# Mutating an antibody Fv against a Dreissena polymorpha BED-type domain-containing protein

The target is a BED-type domain-containing protein from Dreissena polymorpha, possibly a single domain of it.

Target sequence: MKFLPVGYNTQDLEKQAKNKWRWQWLSECDSKGMKWTDWLKKIDVCGVAYCTFCGKTINYKSNGKKALKLHCEDGNHQKIANVVKTNSVSSILAI

Starting Fv (each chain numbered sequentially; H: marks heavy-chain residues, L: light-chain residues, and target residues have no prefix): VH: EVQLVESGGGLVQPGGSLRLSCAASGFDFETYLMSWVRQAPGKGLEWVSVIISEVNIDYADSVKGRFTISRHNSKNTLYLQMNSLRAEDTAVYYCARLSLNDGVWGQGTTVTVSS VL: DIVMTQSPSFLSASVGDRVTITCRASQGVYSHRLAWYQQKPGKAPKLLIYAAKLLESGVPSRFSGSGSGTEFTLTISSLQPEDFATYYCQQFYDWFRVTFGQGTKLEIK

The two are predicted to dock like this:
């Protein structure tokens, strides 16, 4: 199973997408302050990303970043995000 | 209601082949990562394979090269093609939708590999 | 690979008892990747707890989970007859691969 590495050139992959993938989206934060990089991965499919929290793809082809923003504010996604945030100090110390 | 229903299990001789199917309903099947998990008689749960797409697939070492996972998204169906079957492949095979916030399982289909 | 080891492997307890099952990981596991399943004979596993401590919908409140790092616990605060089952911890050590503990069989005295 493979995610595209950060900075990978997606120009050819995304040629037919109305809204193209932008690596800068990984620096976005949700309404509770979690960076999108914690759950969002780009996969080798045009106009599609993957949520590692919810185990599902997100199609951003038509609505771009708005589709990703709408997804991460969903209640089921936020339940996982909240657990990750409550453990972040312990995780930092373990690295 | 989310449902997963496996079929295609049966009795097969060592070296034989079998194709399992899993019919999914009640959710947007094509967007989800799907998994196969098996359980040998009297034993624990063992992950077998996972698929997101035709290029995002993985297998447990014990089945790599013999089993092929696939999906047909318009039919809401997950498949497991099992070739070169061995006695140790005898198990109940579960179709599952597993993620950090959910775990949905079918009832399983029994595969018996025996002379 | 991360090995998940449950203790005890077998447990006999009475209705009304407080029961604790422990899952130890060979390496640190992020809490959001840890789940607990219940399995009754002849049935598929049923999710009880996800993200180490969050109760799945429809699961009785006598079930709870805790822990972090390499040690996680499942607690049943007052054992009921319907809780006779085998319990598994499960973790994602990648976003797609999972491992299960060997199971804990809980029998009623």
């Amino acid at each position: 199973m493979k995610f595209l590495p950060v900075g990978y050139n997606t120009q050819d992959l995304e040629k037919q997408a109305k809204n193209k993938w932008r690596w800068q989206w990984l620096s976005e934060c949700d309404s509770k302050g979690m960076k999108w990089t914690d759950w969002l991965k780009k996969i080798d499919v045009c106009g599609v990303a993957y949520c590692t929290f919810c185990g599902k793809t997100i199609n951003y082809k038509s609505n771009g970043k708005k589709a990703l923003k709408l997804h991460c504010e969903d209640g089921n996604h936020q339940k996982i995000a909240n657990v990750v945030k409550t453990n972040s100090v312990s995780s930092i110390l373990a690295i | 209601e989310v449902q997963l229903v496996e079929s295609g299990g049966g009795l097969v001789q060592p070296g034989g082949s079998l194709r399992l199917s899993c019919a999914a309903s009640g959710f947007d099947f094509e967007t989800y990562l799907m998994s196969w998990v098996r359980q040998a008689p009297g034993k624990g749960l063992e992950w077998v394979s996972v698929i997101i797409s035709e290029v995002n697939i993985d297998y447990a070492d014990s089945v790599k090269g013999r089993f092929t996972i696939s999906r047909h998204n318009s039919k809401n169906t997950l498949y497991l093609q099992m070739n070169s079957l061995r006695a140790e492949d005898t198990a109940v095979y579960y179709c599952a939708r597993l993620s950090l916030n959910d775990g949905v399982w079918g009832q399983g289909t029994t595969v018996t590999v025996s002379s | 690979d991360i090995v998940m080891t449950q203790s005890p492997s077998f447990l006999s307890a009475s209705v009304g008892d407080r029961v604790t099952i422990t899952c130890r990981a060979s390496q640190g596991v992020y809490s959001h990747r840890l789940a607990w399943y219940q399995q009754k004979p002849g049935k598929a596993p049923k999710l009880l707890i996800y993200a180490a401590k969050l109760l799945e919908s429809g699961v009785p409140s006598r079930f709870s989970g805790s822990g972090s790092g390499t040690e996680f616990t499942l607690t049943i605060s007052s054992l009921q007859p319907e809780d006779f089952a085998t319990y598994y911890c499960q973790q994602f050590y990648d976003w797609f691969r999972v491992t299960f503990g060997q199971g804990t069989k809980l029998e009623i005295k």

All structures and binding effects are predicted from modelled interfaces rather than measured.

## Round 1: H:Ile52Thr

For the binder carrying H:Ile52Thr, predicted association with the target is strongly disfavored relative to the starting design. H:Ile52, in CDR-H2, packs against Met1 and the strand residue Tyr50, whereas the threonine variant cannot be placed reliably on the target. Threonine is smaller and polar, so it probably covers this nonpolar patch poorly. The starting Fv remains the working design.

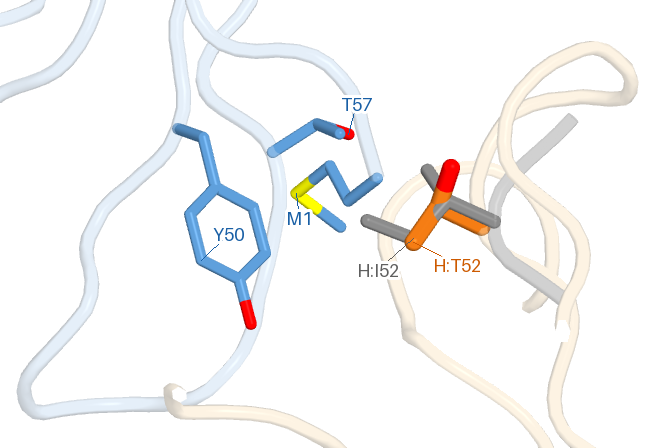
H:Ile52Thr beside Met1, Tyr50 and Thr57, with the old side chain in gray, the new one in orange and target residues in blue. These views use one predicted model apiece and draw its polar contacts as dashes; the text counts only contacts that most of the models share.

## Round 2: H:Thr31Asp and H:Val55Arg

Were the binder to take on H:Thr31Asp and H:Val55Arg, the predicted result would be a large loss of binding. H:Thr31, in CDR-H1, hydrogen-bonds through its backbone to Thr57, while H:Val55, in CDR-H2, has no consistent partner. The variant has no dependable bound structure. Aspartate might disturb the backbone pairing, but the two effects cannot be separated here. Neither mutation is kept.

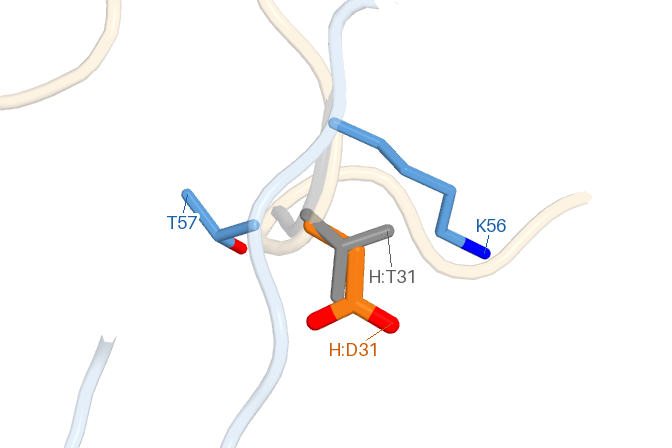
H:Thr31Asp with the target's Lys56 and Thr57.

## Round 3: H:Leu33Arg and L:Leu54Arg

Once H:Leu33Arg and L:Leu54Arg are introduced, the predicted interaction strengthens. H:Arg33, in CDR-H1, retains leucine's backbone hydrogen bond with Gly55 and also packs against that residue. In CDR-L2, L:Leu54 rests on the helical residues Lys79 and Val83, whereas L:Arg54 only grazes Val83 and Thr86.

The Fv also shifts on the target. H:Val55 now meets Asp44, H:Asn56 meets Ile43, and H:Asn101 gains a hydrogen bond to Asn76. H:Ile52 and H:Asn56 lose their packing on Met1, as does H:Ser99 on Cys54. The gain may come from this reseating and cannot be assigned to either arginine alone. Both enter the working design.

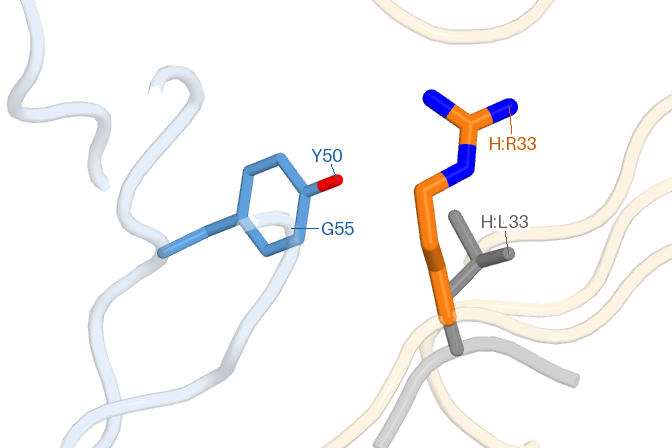
H:Leu33Arg with the target's Tyr50 and Gly55.

## Round 4: H:Leu100Arg

With H:Leu100Arg, modelled association is strongly disfavored relative to the working design. H:Leu100, in CDR-H3, packs against both the loop residue Phe53 and the helical Ile80. With arginine, no credible binding arrangement emerges. A long, charged side chain is probably a poor match for these hydrophobic partners, and leucine stays.

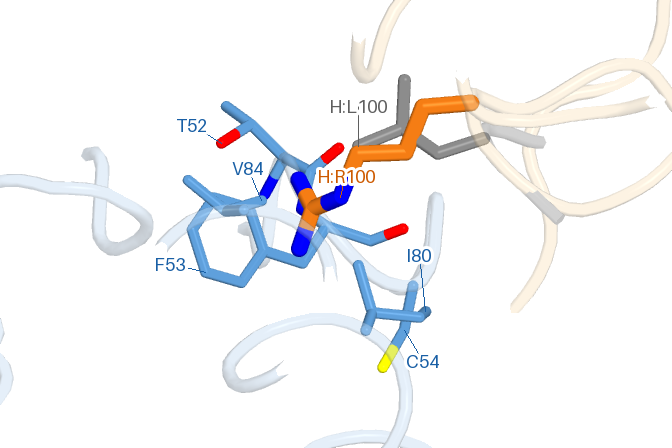
H:Leu100Arg laid onto the earlier design's pose, near Thr52, Phe53, Cys54, Ile80 and Val84.

## Round 5: H:Tyr32Met and L:Lys53Tyr

Were the binder to acquire H:Tyr32Met and L:Lys53Tyr, a large loss of binding would be expected. H:Tyr32, in CDR-H1, lies against Lys56, and L:Lys53, in CDR-L2, brushes Thr86, Asn87 and Ser90. The double mutant's position on the target is uncertain. Removing the ring from Lys56 or crowding the helix with a new one could each contribute. Both mutations are discarded.

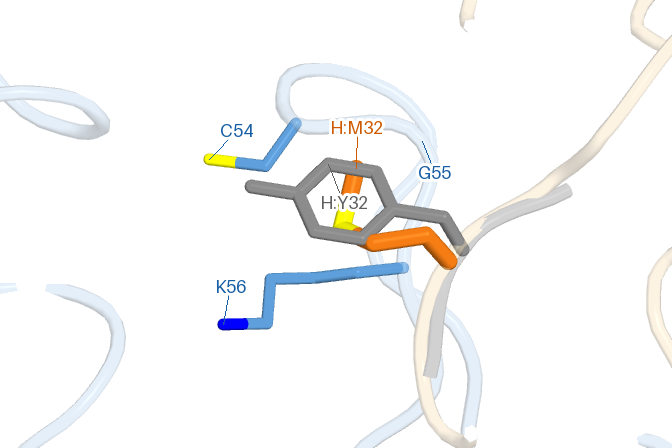
H:Tyr32Met with the target's Cys54, Gly55 and Lys56.

## Round 6: H:Ile57Phe

Once H:Ile57Phe is introduced, the predicted interaction persists essentially unaltered. Both side chains at this CDR-H2 position make only glancing contact with Met1. The position appears too peripheral for a larger hydrophobic group to add useful packing, and the working design keeps isoleucine.

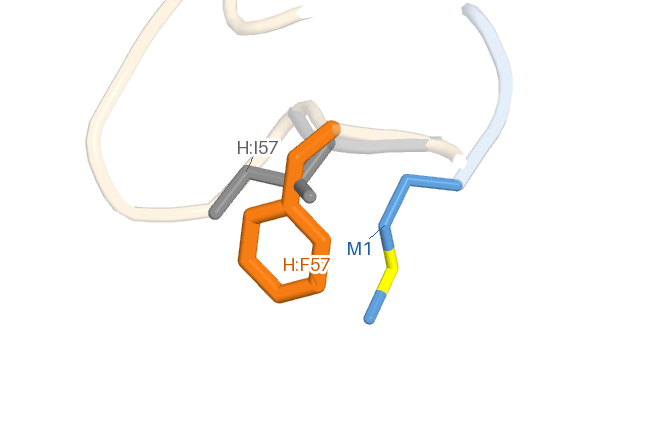
H:Ile57Phe with the target's Met1.

## Round 7: H:Tyr32Thr

For the binder carrying H:Tyr32Thr, computed association is strongly disfavored relative to the working design. Tyrosine packs against Lys56, but threonine only skims Gly55 and Lys56. A flat ring can lie along lysine's hydrocarbon stem, and the short, branched threonine probably cannot replace that surface. The mutation is not kept.

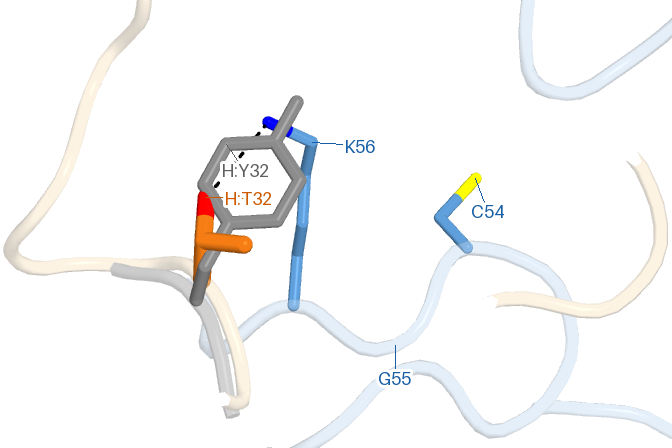
H:Tyr32Thr with the target's Cys54, Gly55 and Lys56.

## Round 8: H:Leu100Phe

Were the binder to take on H:Leu100Phe, the predicted result would be a large loss of binding. Phenylalanine still packs against Phe53 but gives up leucine's contact with Ile80. Taken with round 4, this suggests that hydrophobicity is not enough: the site seems to need leucine's size and branched shape to engage loop and helix together. Leucine is retained.

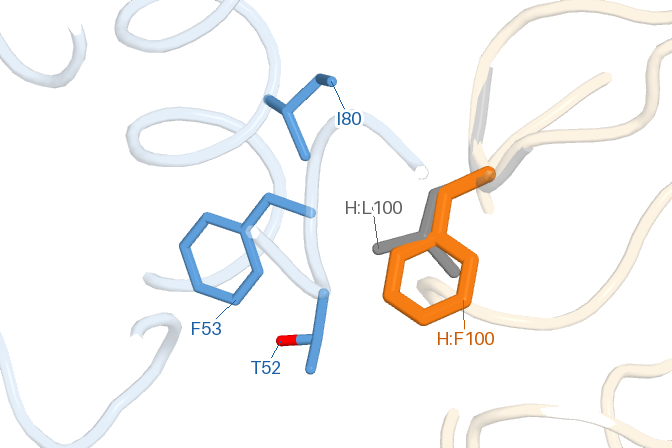
H:Leu100Phe with the target's Thr52, Phe53 and Ile80.

## Round 9: L:Ala51His

Once L:Ala51His is introduced, the modelled interaction weakens sharply. In the working design, the backbone of this CDR-L2 alanine hydrogen-bonds to Asn87 on the target helix. The histidine variant settles into no reliable pose. Such a close backbone approach probably leaves little room for a ring, and alanine stays.

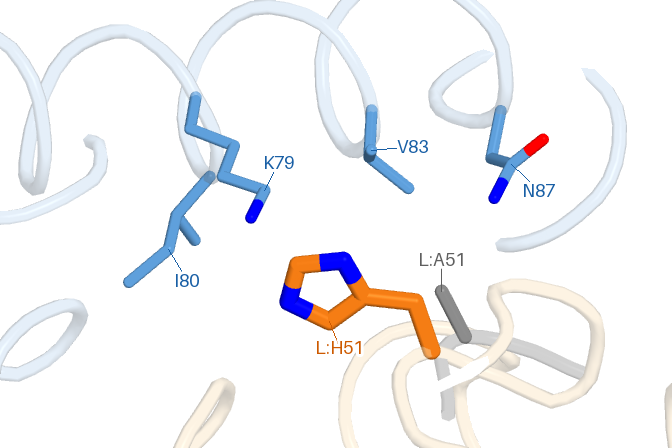
L:Ala51His with the target's Lys79, Ile80, Val83 and Asn87.

## Round 10: H:Tyr32His

For the binder carrying H:Tyr32His, predicted association is favored over the working design. Histidine packs against Lys56 as tyrosine does, so the contacts do not explain the gain. Both offer a flat ring, which threonine and methionine lack, consistent with a preference for that shape here. H:His32 joins the working design.

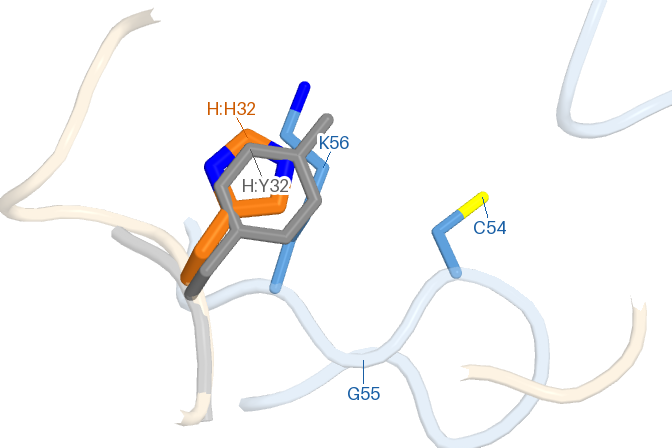
H:Tyr32His with the target's Cys54, Gly55 and Lys56.

## Round 11: L:Phe96Gly

Were the binder to adopt L:Phe96Gly, the predicted result would be an improvement in binding. L:Phe96, in CDR-L3, packs against Lys2 and Phe3, whereas glycine makes only slight contact with Tyr50. Nearby, L:Asp94 gains packing on Phe3 and a backbone hydrogen bond to Tyr50, and H:Arg33 also hydrogen-bonds to Tyr50. L:Trp95 loses its contact with Thr52.

Removing the ring and freeing the backbone plausibly lets the neighbors settle around Tyr50, outweighing the lost packing. The mutation is carried forward.

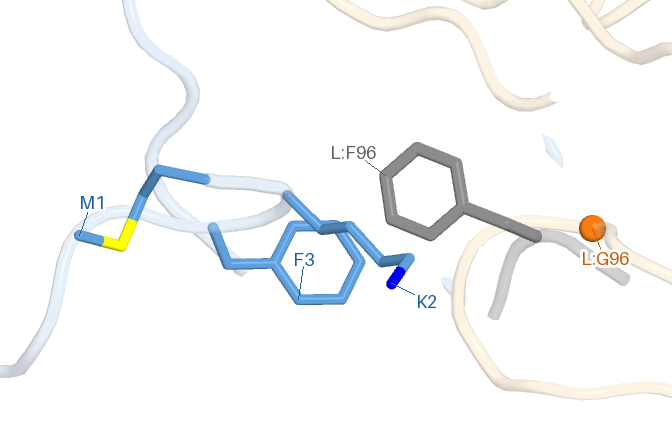
L:Phe96Gly with the target's Met1, Lys2 and Phe3.

## Round 12: H:Ser99Asp and L:Ser31Val

Once H:Ser99Asp and L:Ser31Val are introduced, the computed interaction weakens greatly. Serine and aspartate at H:99, in CDR-H3, both only graze Cys54, and serine and valine at L:31, in CDR-L1, both pack against Asn87. The contacts therefore do not account for the loss. An unpaired charge or a nonpolar group beside the asparagine amide could each be costly. Both serines stay.

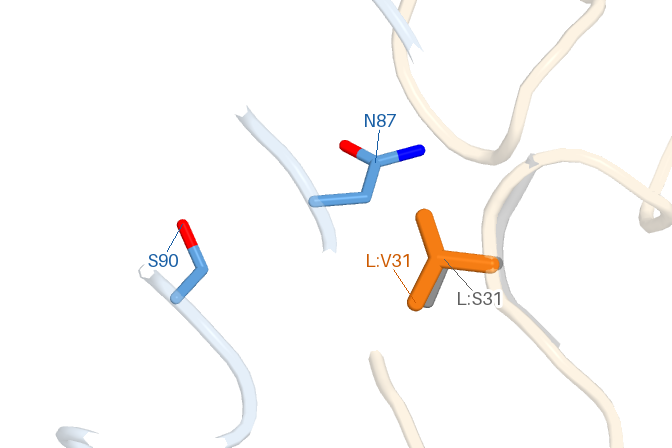
L:Ser31Val with the target's Asn87 and Ser90.

## Round 13: H:His32Tyr and H:Val55Arg

With H:His32Tyr and H:Val55Arg, predicted association is on par with the working design. The restored tyrosine packs against Lys56 as histidine does. H:Arg55 preserves valine's packing on the loop residue Asp44 and adds a salt bridge to it. The mutations could be individually neutral or could offset each other. Neither is adopted.

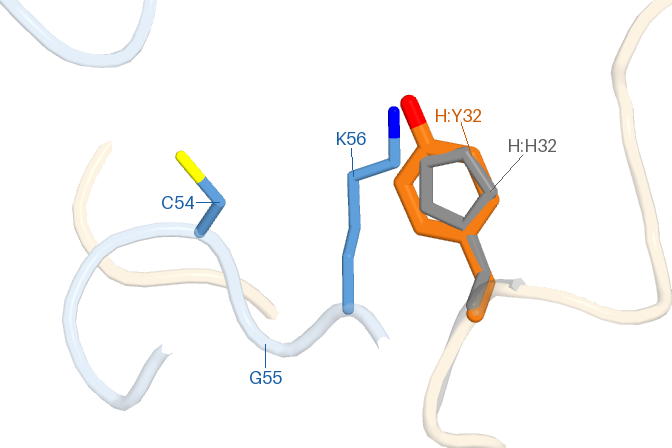
H:His32Tyr with the target's Cys54, Gly55 and Lys56.

## Round 14: L:His32Tyr

Were the light chain to take on L:His32Tyr, no appreciable change in binding would be expected. Either ring at this CDR-L1 position packs against Val84 on the helix. The two appear to cover the valine comparably, and the working design keeps histidine.

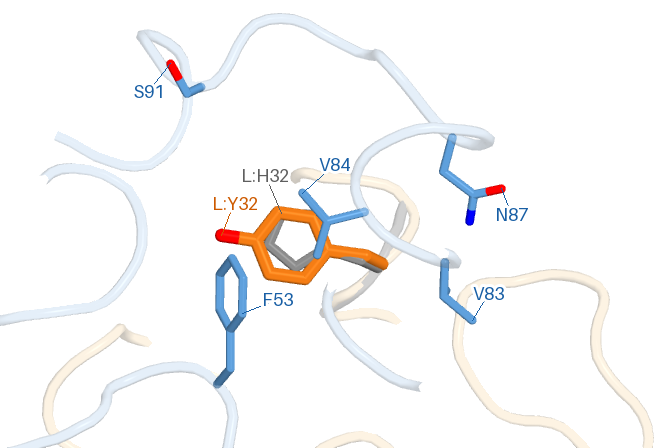
L:His32Tyr with the target's Phe53, Val83, Val84, Asn87 and Ser91.

## Round 15: H:Val55Arg

Once H:Val55Arg is introduced alone, the predicted interaction stays about the same. Arginine packs against Asp44 as valine does, and adds a salt bridge and a hydrogen bond to its backbone. These may only repay the cost of desolvating and ordering a flexible, charged side chain. The result also suggests that restoring H:Tyr32 costs little in round 13. Valine is retained.

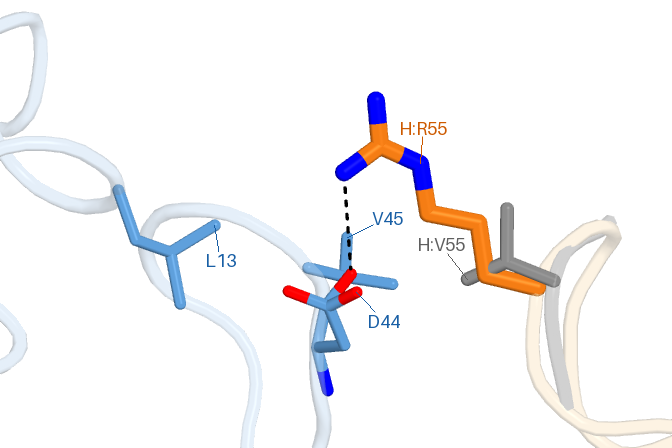
H:Val55Arg with the target's Leu13, Asp44 and Val45.

## Round 16: H:His32Tyr and L:Arg54Leu

For the binder carrying H:His32Tyr and L:Arg54Leu, modelled association is level with the working design. Either ring at H:32 packs against Lys56. At L:54, arginine by now packs against Val83, and leucine does likewise, probably because both offer hydrocarbon surface. Barring offsetting effects, neither H:His32 nor L:Arg54 seems essential in this background. The working design is unchanged.

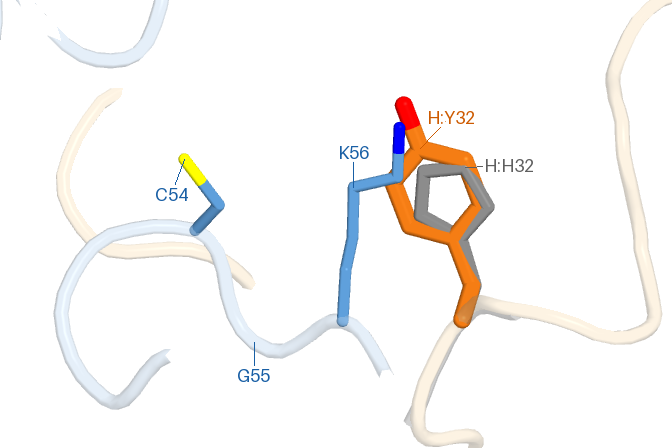
H:His32Tyr with the target's Cys54, Gly55 and Lys56.

## Round 17: H:Ser99Asp

Were the binder to take on H:Ser99Asp alone, the predicted result would be a loss of binding. Aspartate, like serine, makes only marginal contact with Cys54, so the contacts offer no explanation. A charge with no compensating partner is one possible cause. The loss is smaller than in round 12, suggesting that L:Ser31Val adds to the penalty there. Serine stays.

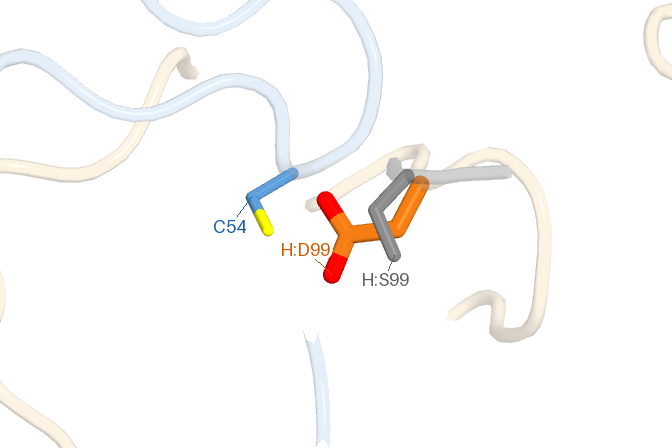
H:Ser99Asp with the target's Cys54.

## The resulting design and what the target favors

The best design is the one reached in round 11, carrying H:Tyr32His, H:Leu33Arg, L:Leu54Arg and L:Phe96Gly. It is predicted to bind far better than the starting Fv, and its interface is modelled with confidence.

Final sequence: VH: EVQLVESGGGLVQPGGSLRLSCAASGFDFETHRMSWVRQAPGKGLEWVSVIISEVNIDYADSVKGRFTISRHNSKNTLYLQMNSLRAEDTAVYYCARLSLNDGVWGQGTTVTVSS VL: DIVMTQSPSFLSASVGDRVTITCRASQGVYSHRLAWYQQKPGKAPKLLIYAAKRLESGVPSRFSGSGSGTEFTLTISSLQPEDFATYYCQQFYDWGRVTFGQGTKLEIK

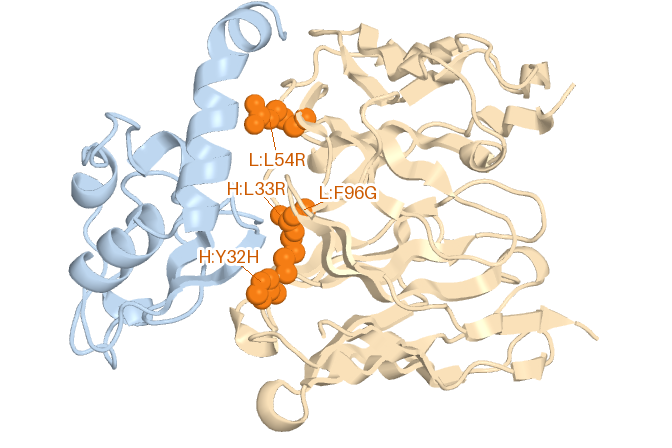
The final complex, with the target in pale blue, the binder in pale orange and side chains that differ from the start as orange spheres.

Along the target's Gly55–Thr57 strand, the predictions favor backbone pairing by H:Thr31 and H:Arg33, with a ring at H:32, either histidine or tyrosine, against Lys56. Around Tyr50 and Phe3, they favor hydrophobic packing from H:Ile52 and L:Trp95, and glycine at L:96, which appears to let H:Arg33 and L:Asp94 hydrogen-bond to Tyr50. Beside Phe53, leucine is preferred at H:100.

On the helix, the favored arrangement has H:Asn101 against Asn76 and Ile80, a ring at L:32 on Val84, and arginine or leucine at L:54 on Val83. Small residues, L:Ala51 and L:Ser31, sit next to Asn87.

The predictions argue against threonine at H:32 or H:52, arginine or phenylalanine at H:100, histidine at L:51 and aspartate at H:99. More bulk at H:57 or a salt bridge from H:55 to Asp44 brings no predicted benefit. Overall, they favor close shape matching and well-placed backbone hydrogen bonds over simply adding bulk or charge.